The target is a bacterial YCII-related domain-containing protein.

Target sequence: MKTYVMAFLKRGPNRSQDSITAANLQRSHLDNITKLAQMGKLVVAGPFLDTGDLRGIYIFDVATIEQAKKLTETDLAIQQGTLVMELKLWYGSAALLKTNEIHKKIAKVEI

Starting nanobody, numbered sequentially along the chain: QVQLVESGGGLVRTGGSLRLSCAASGSDSGFFTMKWYRQAPGLQREWIATIYLSGVTKYASSVEGRFTGSRENEETVYLYLNNLEPEDTAVYYCEVLDADSLEYYWGQGTQVTVSS

Backbone model:
Amino acid sequence: MKTYVMAFLKRGPNRSQDSITAANLQRSHLDNITKLAQMGKLVVAGPFLDTGDLRGIYIFDVATIEQAKKLTETDLAIQQGTLVMELKLWYGSAALLKTNEIHKKIAKVEI
Amino acid sequence: QVQLVESGGGLVRTGGSLRLSCAASGSDSGFFTMKWYRQAPGLQREWIATIYLSGVTKYASSVEGRFTGSRENEETVYLYLNNLEPEDTAVYYCEVLDADSLEYYWGQGTQVTVSS
């Protein structure tokens, strides 16, 4: 067991985007997620499949909310206000540290 | 050890152009967002631009339309300064978030001087 930070990704207040701006924002957001996972900082990421305002969760392998905030601020979607993250300290299985390694071995499609 | 080196500053006449460079090194995991700031004599540092990993750039209203940021890779960004005015005279700094330490680092700055 160890401490993580869970992020709840919620729909933010900025919802007025043209299609080109929205595509750039999505690309930037996904590139940032990929980098965080490659570094081992993001151990779980998953969208909710419904259409509600709670869009998904992340689990960060960092010790503090302040460290997690620095990571969230690297994401253009957070900076533009199209997403917001609510951050909570979370106590969970240390096995999550192996998630990215195991995912590469069993996944059908690289994200 | 993380190091940032800004370059490309100099003396230019009003209406002129410069390209600033920022090169970061010394991280095993690399760098996230890179930002440009400037500090005119007697003033506080002013945020100018944020360049994200994707290359998408956000600007302060004071420079939007005149300055353009771009990103070559995780370690190198540029700031193109166009239609310069004497009010743009400042030391220009680059800042980066290091992925290993989760700390911010600054360079030494590069001087831009715009004459009449």

Nothing here was measured: every structure and every effect on binding is a model's prediction.

The binder's L102 lies in CDR3, its contacts unknown because the starting design has no reliable pose. Can I order L102G without worrying about losing binding?

No, binding is predicted to drop, and the starting design remains the current lead. Glycine removes a hydrophobic side chain and loosens the loop, but with neither design reliably placed, no contact explains the loss.

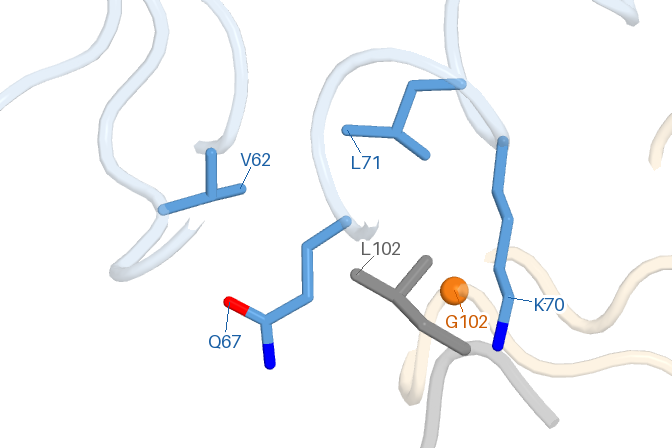
L102G near target V62, Q67, K70 and L71, with the old side chain gray, the new one orange and target residues blue. Dashes in these pictures mark polar contacts in a single prediction; only those that persist from model to model count as bonds in the text.

The binder's F32, in CDR1, also has no known contacts. Does F32M improve predicted binding, or is it a liability?

It improves predicted binding and becomes the current lead. A pose emerges, with M32 against target K35, L36, M39 and T74. Flexible methionine probably fits this largely nonpolar helical surface better than a rigid ring.

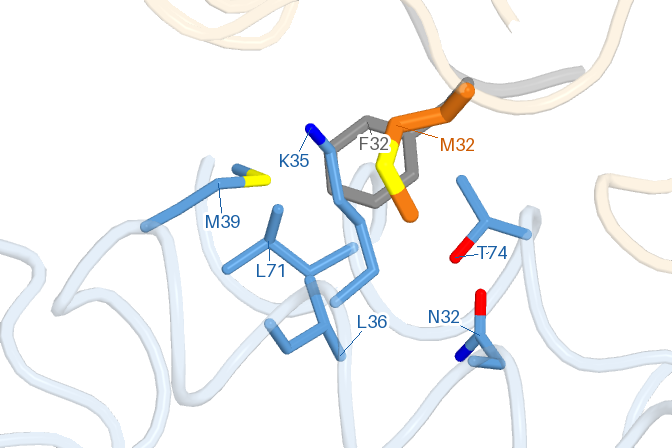
F32M among target K35, L36, M39 and T74.

In CDR1, G30 grazes target K35, while E103 in CDR3 forms a salt bridge with target K70. Tighter or looser predicted binding after G30R and E103D?

Much looser, with no dependable pose. Arginine brings bulk and positive charge near a lysine, and aspartate shortens the acid's reach. Either could be responsible.

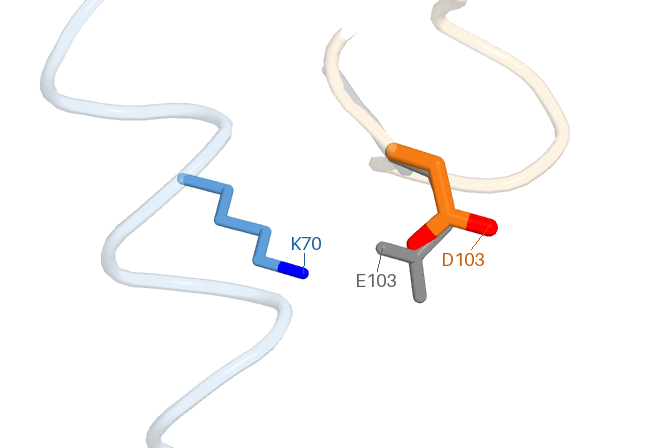
E103D beside target K70, overlaid on the current lead's pose.

With G30 still skimming target K35 and E103 paired with target K70, I would be grateful to learn whether the G30L and E103T variant is expected to keep, gain or lose binding.

It is likely to lose a great deal, and its placement is uncertain. Threonine cannot form a salt bridge, and position 30 may need glycine's small size or backbone freedom. These effects cannot be separated.

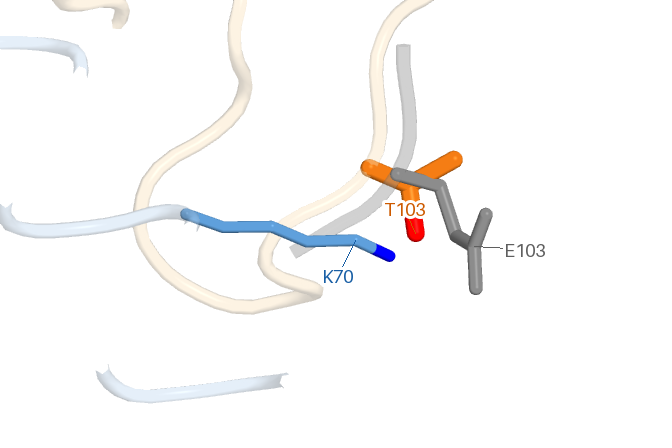
E103T beside target K70, overlaid on the current lead's pose.

In CDR3, L97 lightly touches target K70 and T74. L102 rests on target Q67 and L71 and makes a backbone hydrogen bond to K70. Can I safely order L97P with L102F?

No, predicted binding falls sharply, leaving no trustworthy pose. Proline could distort the base of the loop, or phenylalanine could be too bulky for the leucine's place.

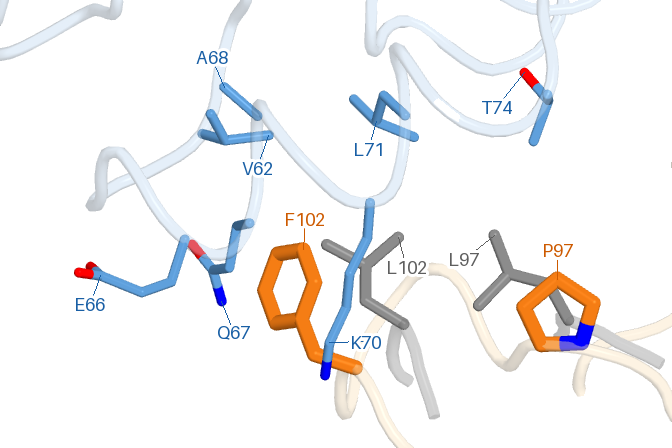
L97P and L102F near target Q67, K70, L71 and T74, overlaid on the current lead's pose.

In CDR2, L53 leans on target K35. S54 sits against target S28, hydrogen-bonding to it and, through backbone, to target R27. Do L53N and S54R improve predicted binding, or are they a liability?

Neither; the pair is about neutral and is not kept. N53 hydrogen-bonds to target K35, and R54 forms a salt bridge with target D31. Binder S29 and M32 lose their contacts with K35, however, so gains and losses may cancel.

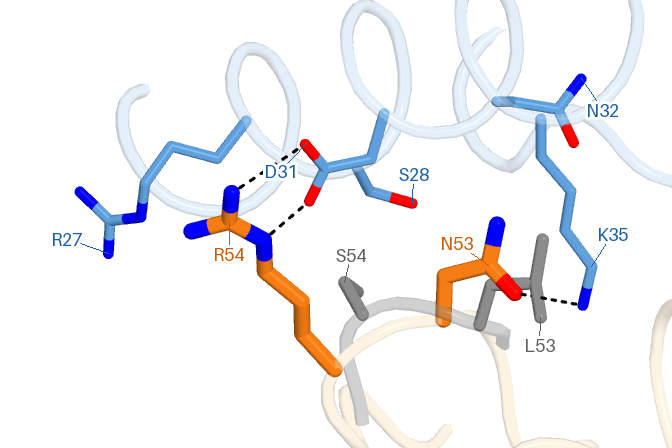
L53N and S54R near target R27, S28, D31 and K35.

Besides L53 on target K35 and S54 on target R27 and S28, CDR2 has K58, which brushes target Q79 and Q80. Is the modelled binding tighter or looser after L53G, S54P and K58Y?

Looser, and the pose becomes uncertain. Glycine followed by proline may reshape the CDR2 turn, though the tyrosine could also contribute.

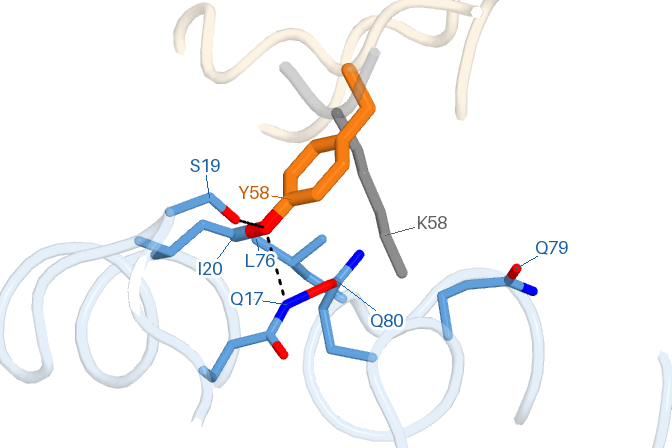
K58Y near target L76, Q79 and Q80.

Y52 in CDR2 lies against target T74 and L76, S54 bonds to target R27 and S28, and L97 just reaches target K70 and T74. Would you expect Y52L, S54T and L97N together to keep, gain or lose binding?

They are likely to lose it, and no clear pose remains. Branched side chains might crowd CDR2, or asparagine might suit the base of CDR3 poorly. The contacts cannot decide between these.

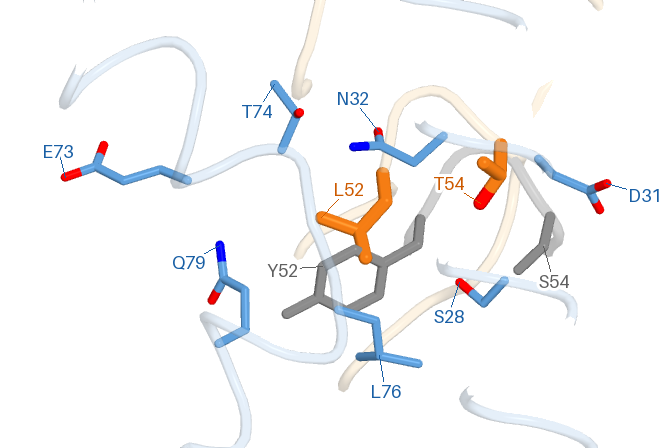
Y52L and S54T near target S28, D31, T74 and L76.

S54 still holds its hydrogen bonds to target R27 and S28. Can I order S54G alone without risking binding?

Yes, predicted binding holds steady, though the current lead stays. G54 only grazes target D31, while binder V56 gains packing on target S28. The serine's bonds appear dispensable, perhaps because this neighbor compensates.

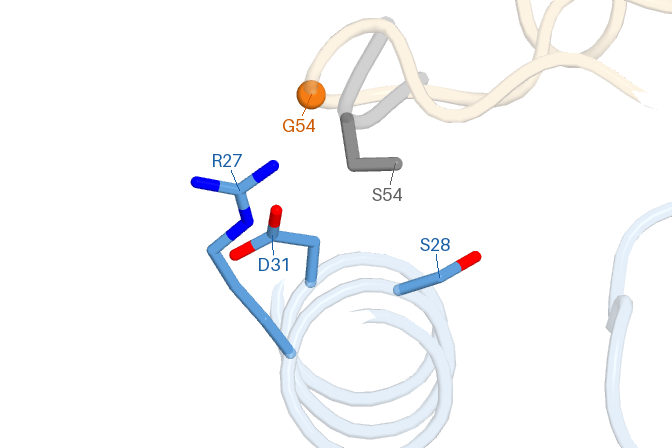
S54G near target R27, S28 and D31.

S29 in CDR1 makes a backbone hydrogen bond to target K35, and Y52 contacts target T74 and L76. Are S29L and Y52F a predicted improvement or a liability?

An improvement, and this design becomes the current lead. L29 keeps the backbone bond and adds packing on target M39, while F52 spreads across target T74, D75, L76 and Q79. Binder T33 gains a hydrogen bond to the target's T74 backbone and K58 one to Q80, although S54 loses its bond to R27. Extra nonpolar contact plausibly helps, but neither mutation can claim sole credit.

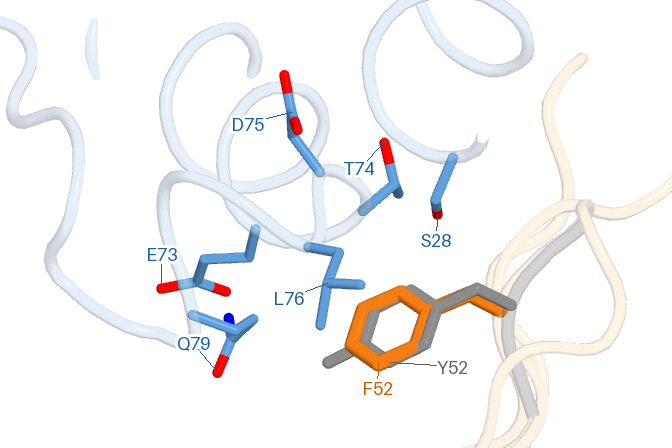
Y52F near target T74, D75, L76 and Q79.

Y104 in CDR3 lies along target K70 and hydrogen-bonds to target E73. Tighter or looser predicted binding after Y104T?

Looser. T104 makes no lasting contact, binder T33 loses its bond to target T74, and L97 leaves target K70, although V56 gains packing on target N24. Threonine has a hydroxyl but probably lacks the reach to cover the lysine and meet the glutamate.

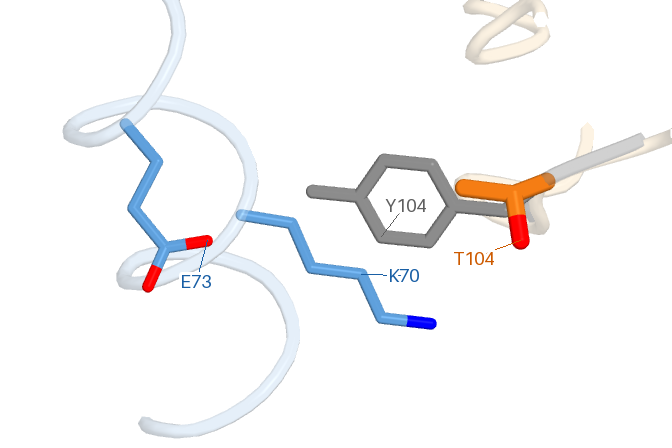
Y104T beside target K70 and E73.

Starting again from Y104 on target K70 and E73, could you tell me whether Y104G is expected to keep, gain or lose binding?

It is likely to lose heavily, and the complex has no settled pose. Both single mutations suggest that the tyrosine is an anchor, and glycine may additionally loosen the loop.

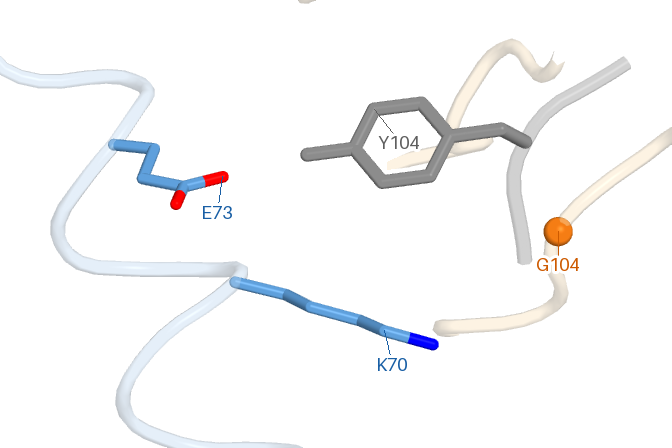
Y104G beside target K70 and E73.

L29 contacts target K35 and M39, T33 packs and hydrogen-bonds at target T74, and F52 covers target T74, D75, L76 and Q79. Can I order L29T, T33Q and F52E without losing binding?

No, binding likely drops. T29 keeps target M39 but loses the K35 bond, Q33 touches the target only faintly, and E52 just hydrogen-bonds to target Q79. Binder M32 trades target K35 for L71, S54 leaves S28, and A99 gains a backbone bond to K41. The lost bonds to K35 and T74 may matter, as may placing an acid near target E73 and D75.

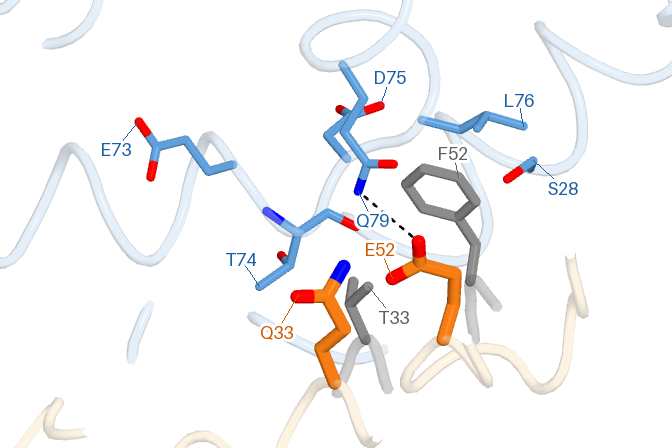
T33Q and F52E near target E73, T74, D75, L76 and Q79.

L29 meets target K35 and M39, L102 meets Q67, K70 and L71, and Y104 meets K70 and E73. Do L29F, L102G and Y104D improve predicted binding, or are they a liability?

They are a severe liability, and no pose is convincing. Both CDR3 side chains lose their packing surface, and aspartate may repel target E73. This agrees with earlier losses at those positions but says little about L29F.

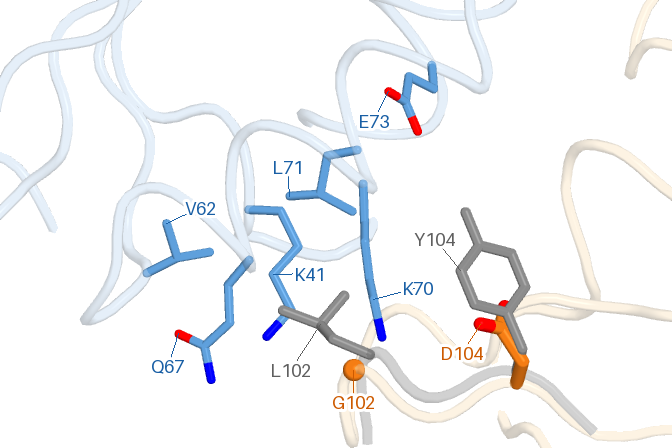
L102G and Y104D near target Q67, K70, L71 and E73.

T33 rests on target T74 and bonds to its backbone, while F52 spans target T74, D75, L76 and Q79. Tighter or looser modelled binding after T33N and F52S?

Tighter, making this the current lead. N33 retains the backbone bond, while S52 only skims target S28 and L76. Binder T50 now packs on target L76 and hydrogen-bonds to Q79, and framework residue W47 also settles against Q79. Binder S54 leaves target S28, and K58 loses a bond to the Q79 backbone. The ring is evidently not essential, and a small neutral replacement may let its neighbors approach, though asparagine's share is unknown.

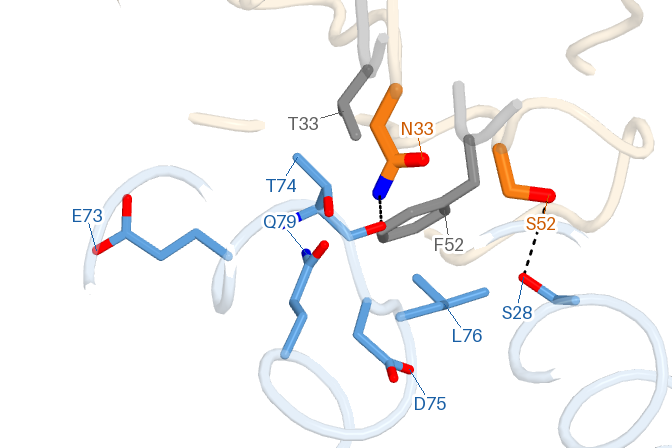
T33N and F52S near target S28, T74, L76 and Q79.

The binder's D28 in CDR1 has no stable contact, L53 leans on target K35, and V56 in CDR2 touches target N24, S28 and L76. I would be grateful to learn whether D28T, L53H and V56I are expected to keep, gain or lose binding.

They are likely to gain it, and all carry into the current lead. T28 still makes no lasting contact. H53 packs on target D31 and K35 and hydrogen-bonds to the D31 backbone, binder S54 also bonds to D31, and I56 sits against target R27, S28 and L76. A closer CDR2 fit may outweigh the loss of binder A99's packing on target M39 and of the salt bridges from binder E74 to K35 and E103 to K70. The individual contributions remain unresolved.

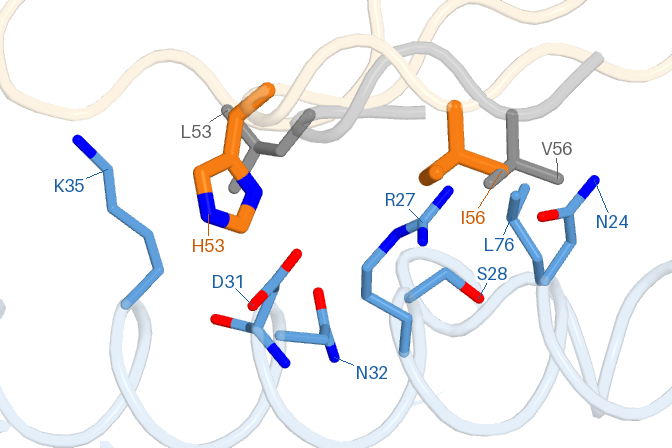
L53H and V56I near target R27, S28, D31, K35 and L76.

N33 hydrogen-bonds to the target's T74 backbone, and I56 nestles against target R27, S28 and L76. Can I order N33D with I56L without worrying about binding?

No, predicted binding drops steeply. D33 bonds to target Q79 instead, and L56 exchanges target R27 for N24. Binder T50 loses target L76 and Q79, and H53 loses its bond to D31. Aspartate cannot donate a hydrogen bond to a backbone carbonyl as asparagine can, though leucine's different branching could also shift CDR2.

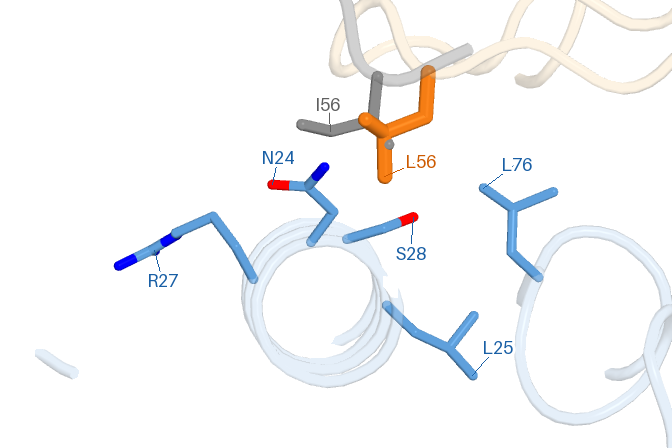
I56L near target N24, R27, S28 and L76.

L29 makes a backbone bond to target K35, M32 sits on target K35, L36 and T74, and H53 engages target D31 and K35. Do L29S, M32F and H53L improve predicted binding, or are they a liability?

They are a large liability, so the current lead stands. S29 only grazes target M39, F32 contacts target L36, M39, L71 and T74 but not K35, and L53 keeps only K35. Binder D100 leaves target M39, although E103 regains its salt bridge to K70. Each mutation undoes part of an earlier gain, and a weaker hold around target D31 and K35 is a plausible cause.

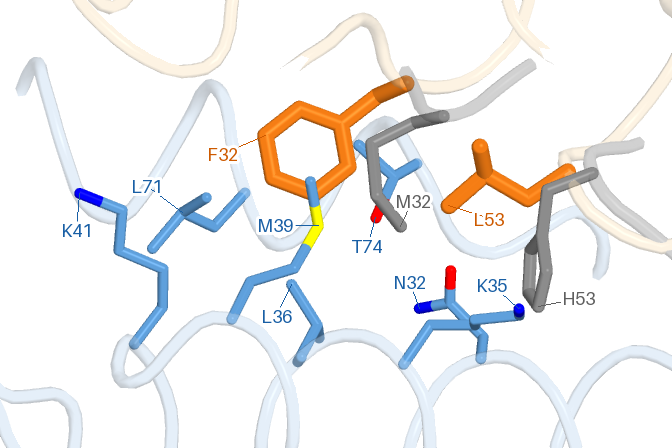
M32F and H53L near target K35, L36, M39, L71 and T74.

The best design overall carries D28T, S29L, F32M, T33N, Y52S, L53H and V56I. It is predicted to bind far better than the start, with moderate confidence in its interface.

Its sequence is: QVQLVESGGGLVRTGGSLRLSCAASGSTLGFMNMKWYRQAPGLQREWIATISHSGITKYASSVEGRFTGSRENEETVYLYLNNLEPEDTAVYYCEVLDADSLEYYWGQGTQVTVSS

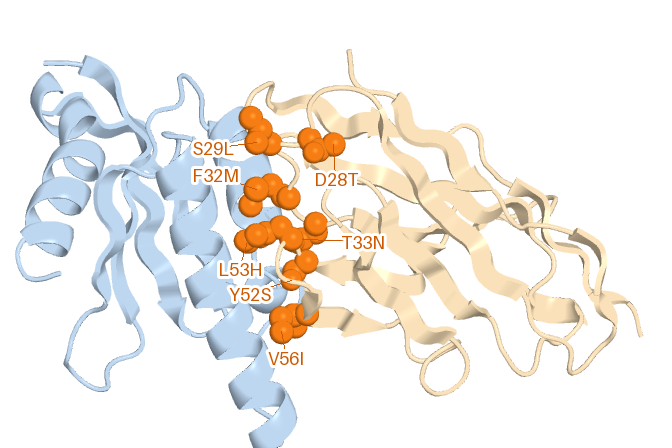
The whole complex, with the target pale blue, the binder pale orange and side chains that differ from the start as orange spheres.

The predictions favor a binder that covers the target's helices with well-fitted packing and neutral hydrogen-bonding groups. The best-supported choices, each isolated by single mutations, are flexible methionine at binder position 32, against target K35, L36 and T74, and tyrosine at 104, against target K70 and E73. Leucine at 102 also appears to matter, packing on target Q67 and L71.

On evidence from combined mutations, the predictions favor leucine at 29, with its backbone bond to target K35, and a neutral donor such as asparagine at 33 for the target's T74 backbone. They also favor histidine at 53 for target D31 and K35, and isoleucine at 56 for target R27, S28 and L76. A small residue at 52 seems to let binder W47 and T50 join K58 along the target's L76 to Q80 stretch, while position 54 tolerates some variation.

The predictions argue against shrinking Y104 or L102 and against restoring phenylalanine at 32. Less conclusively, they disfavor bulk at 30, acids at 33 or 52, and proline at 54 or 97. Salt bridges alone are a poor guide here, since predicted binding can improve as they are lost and fall as one returns.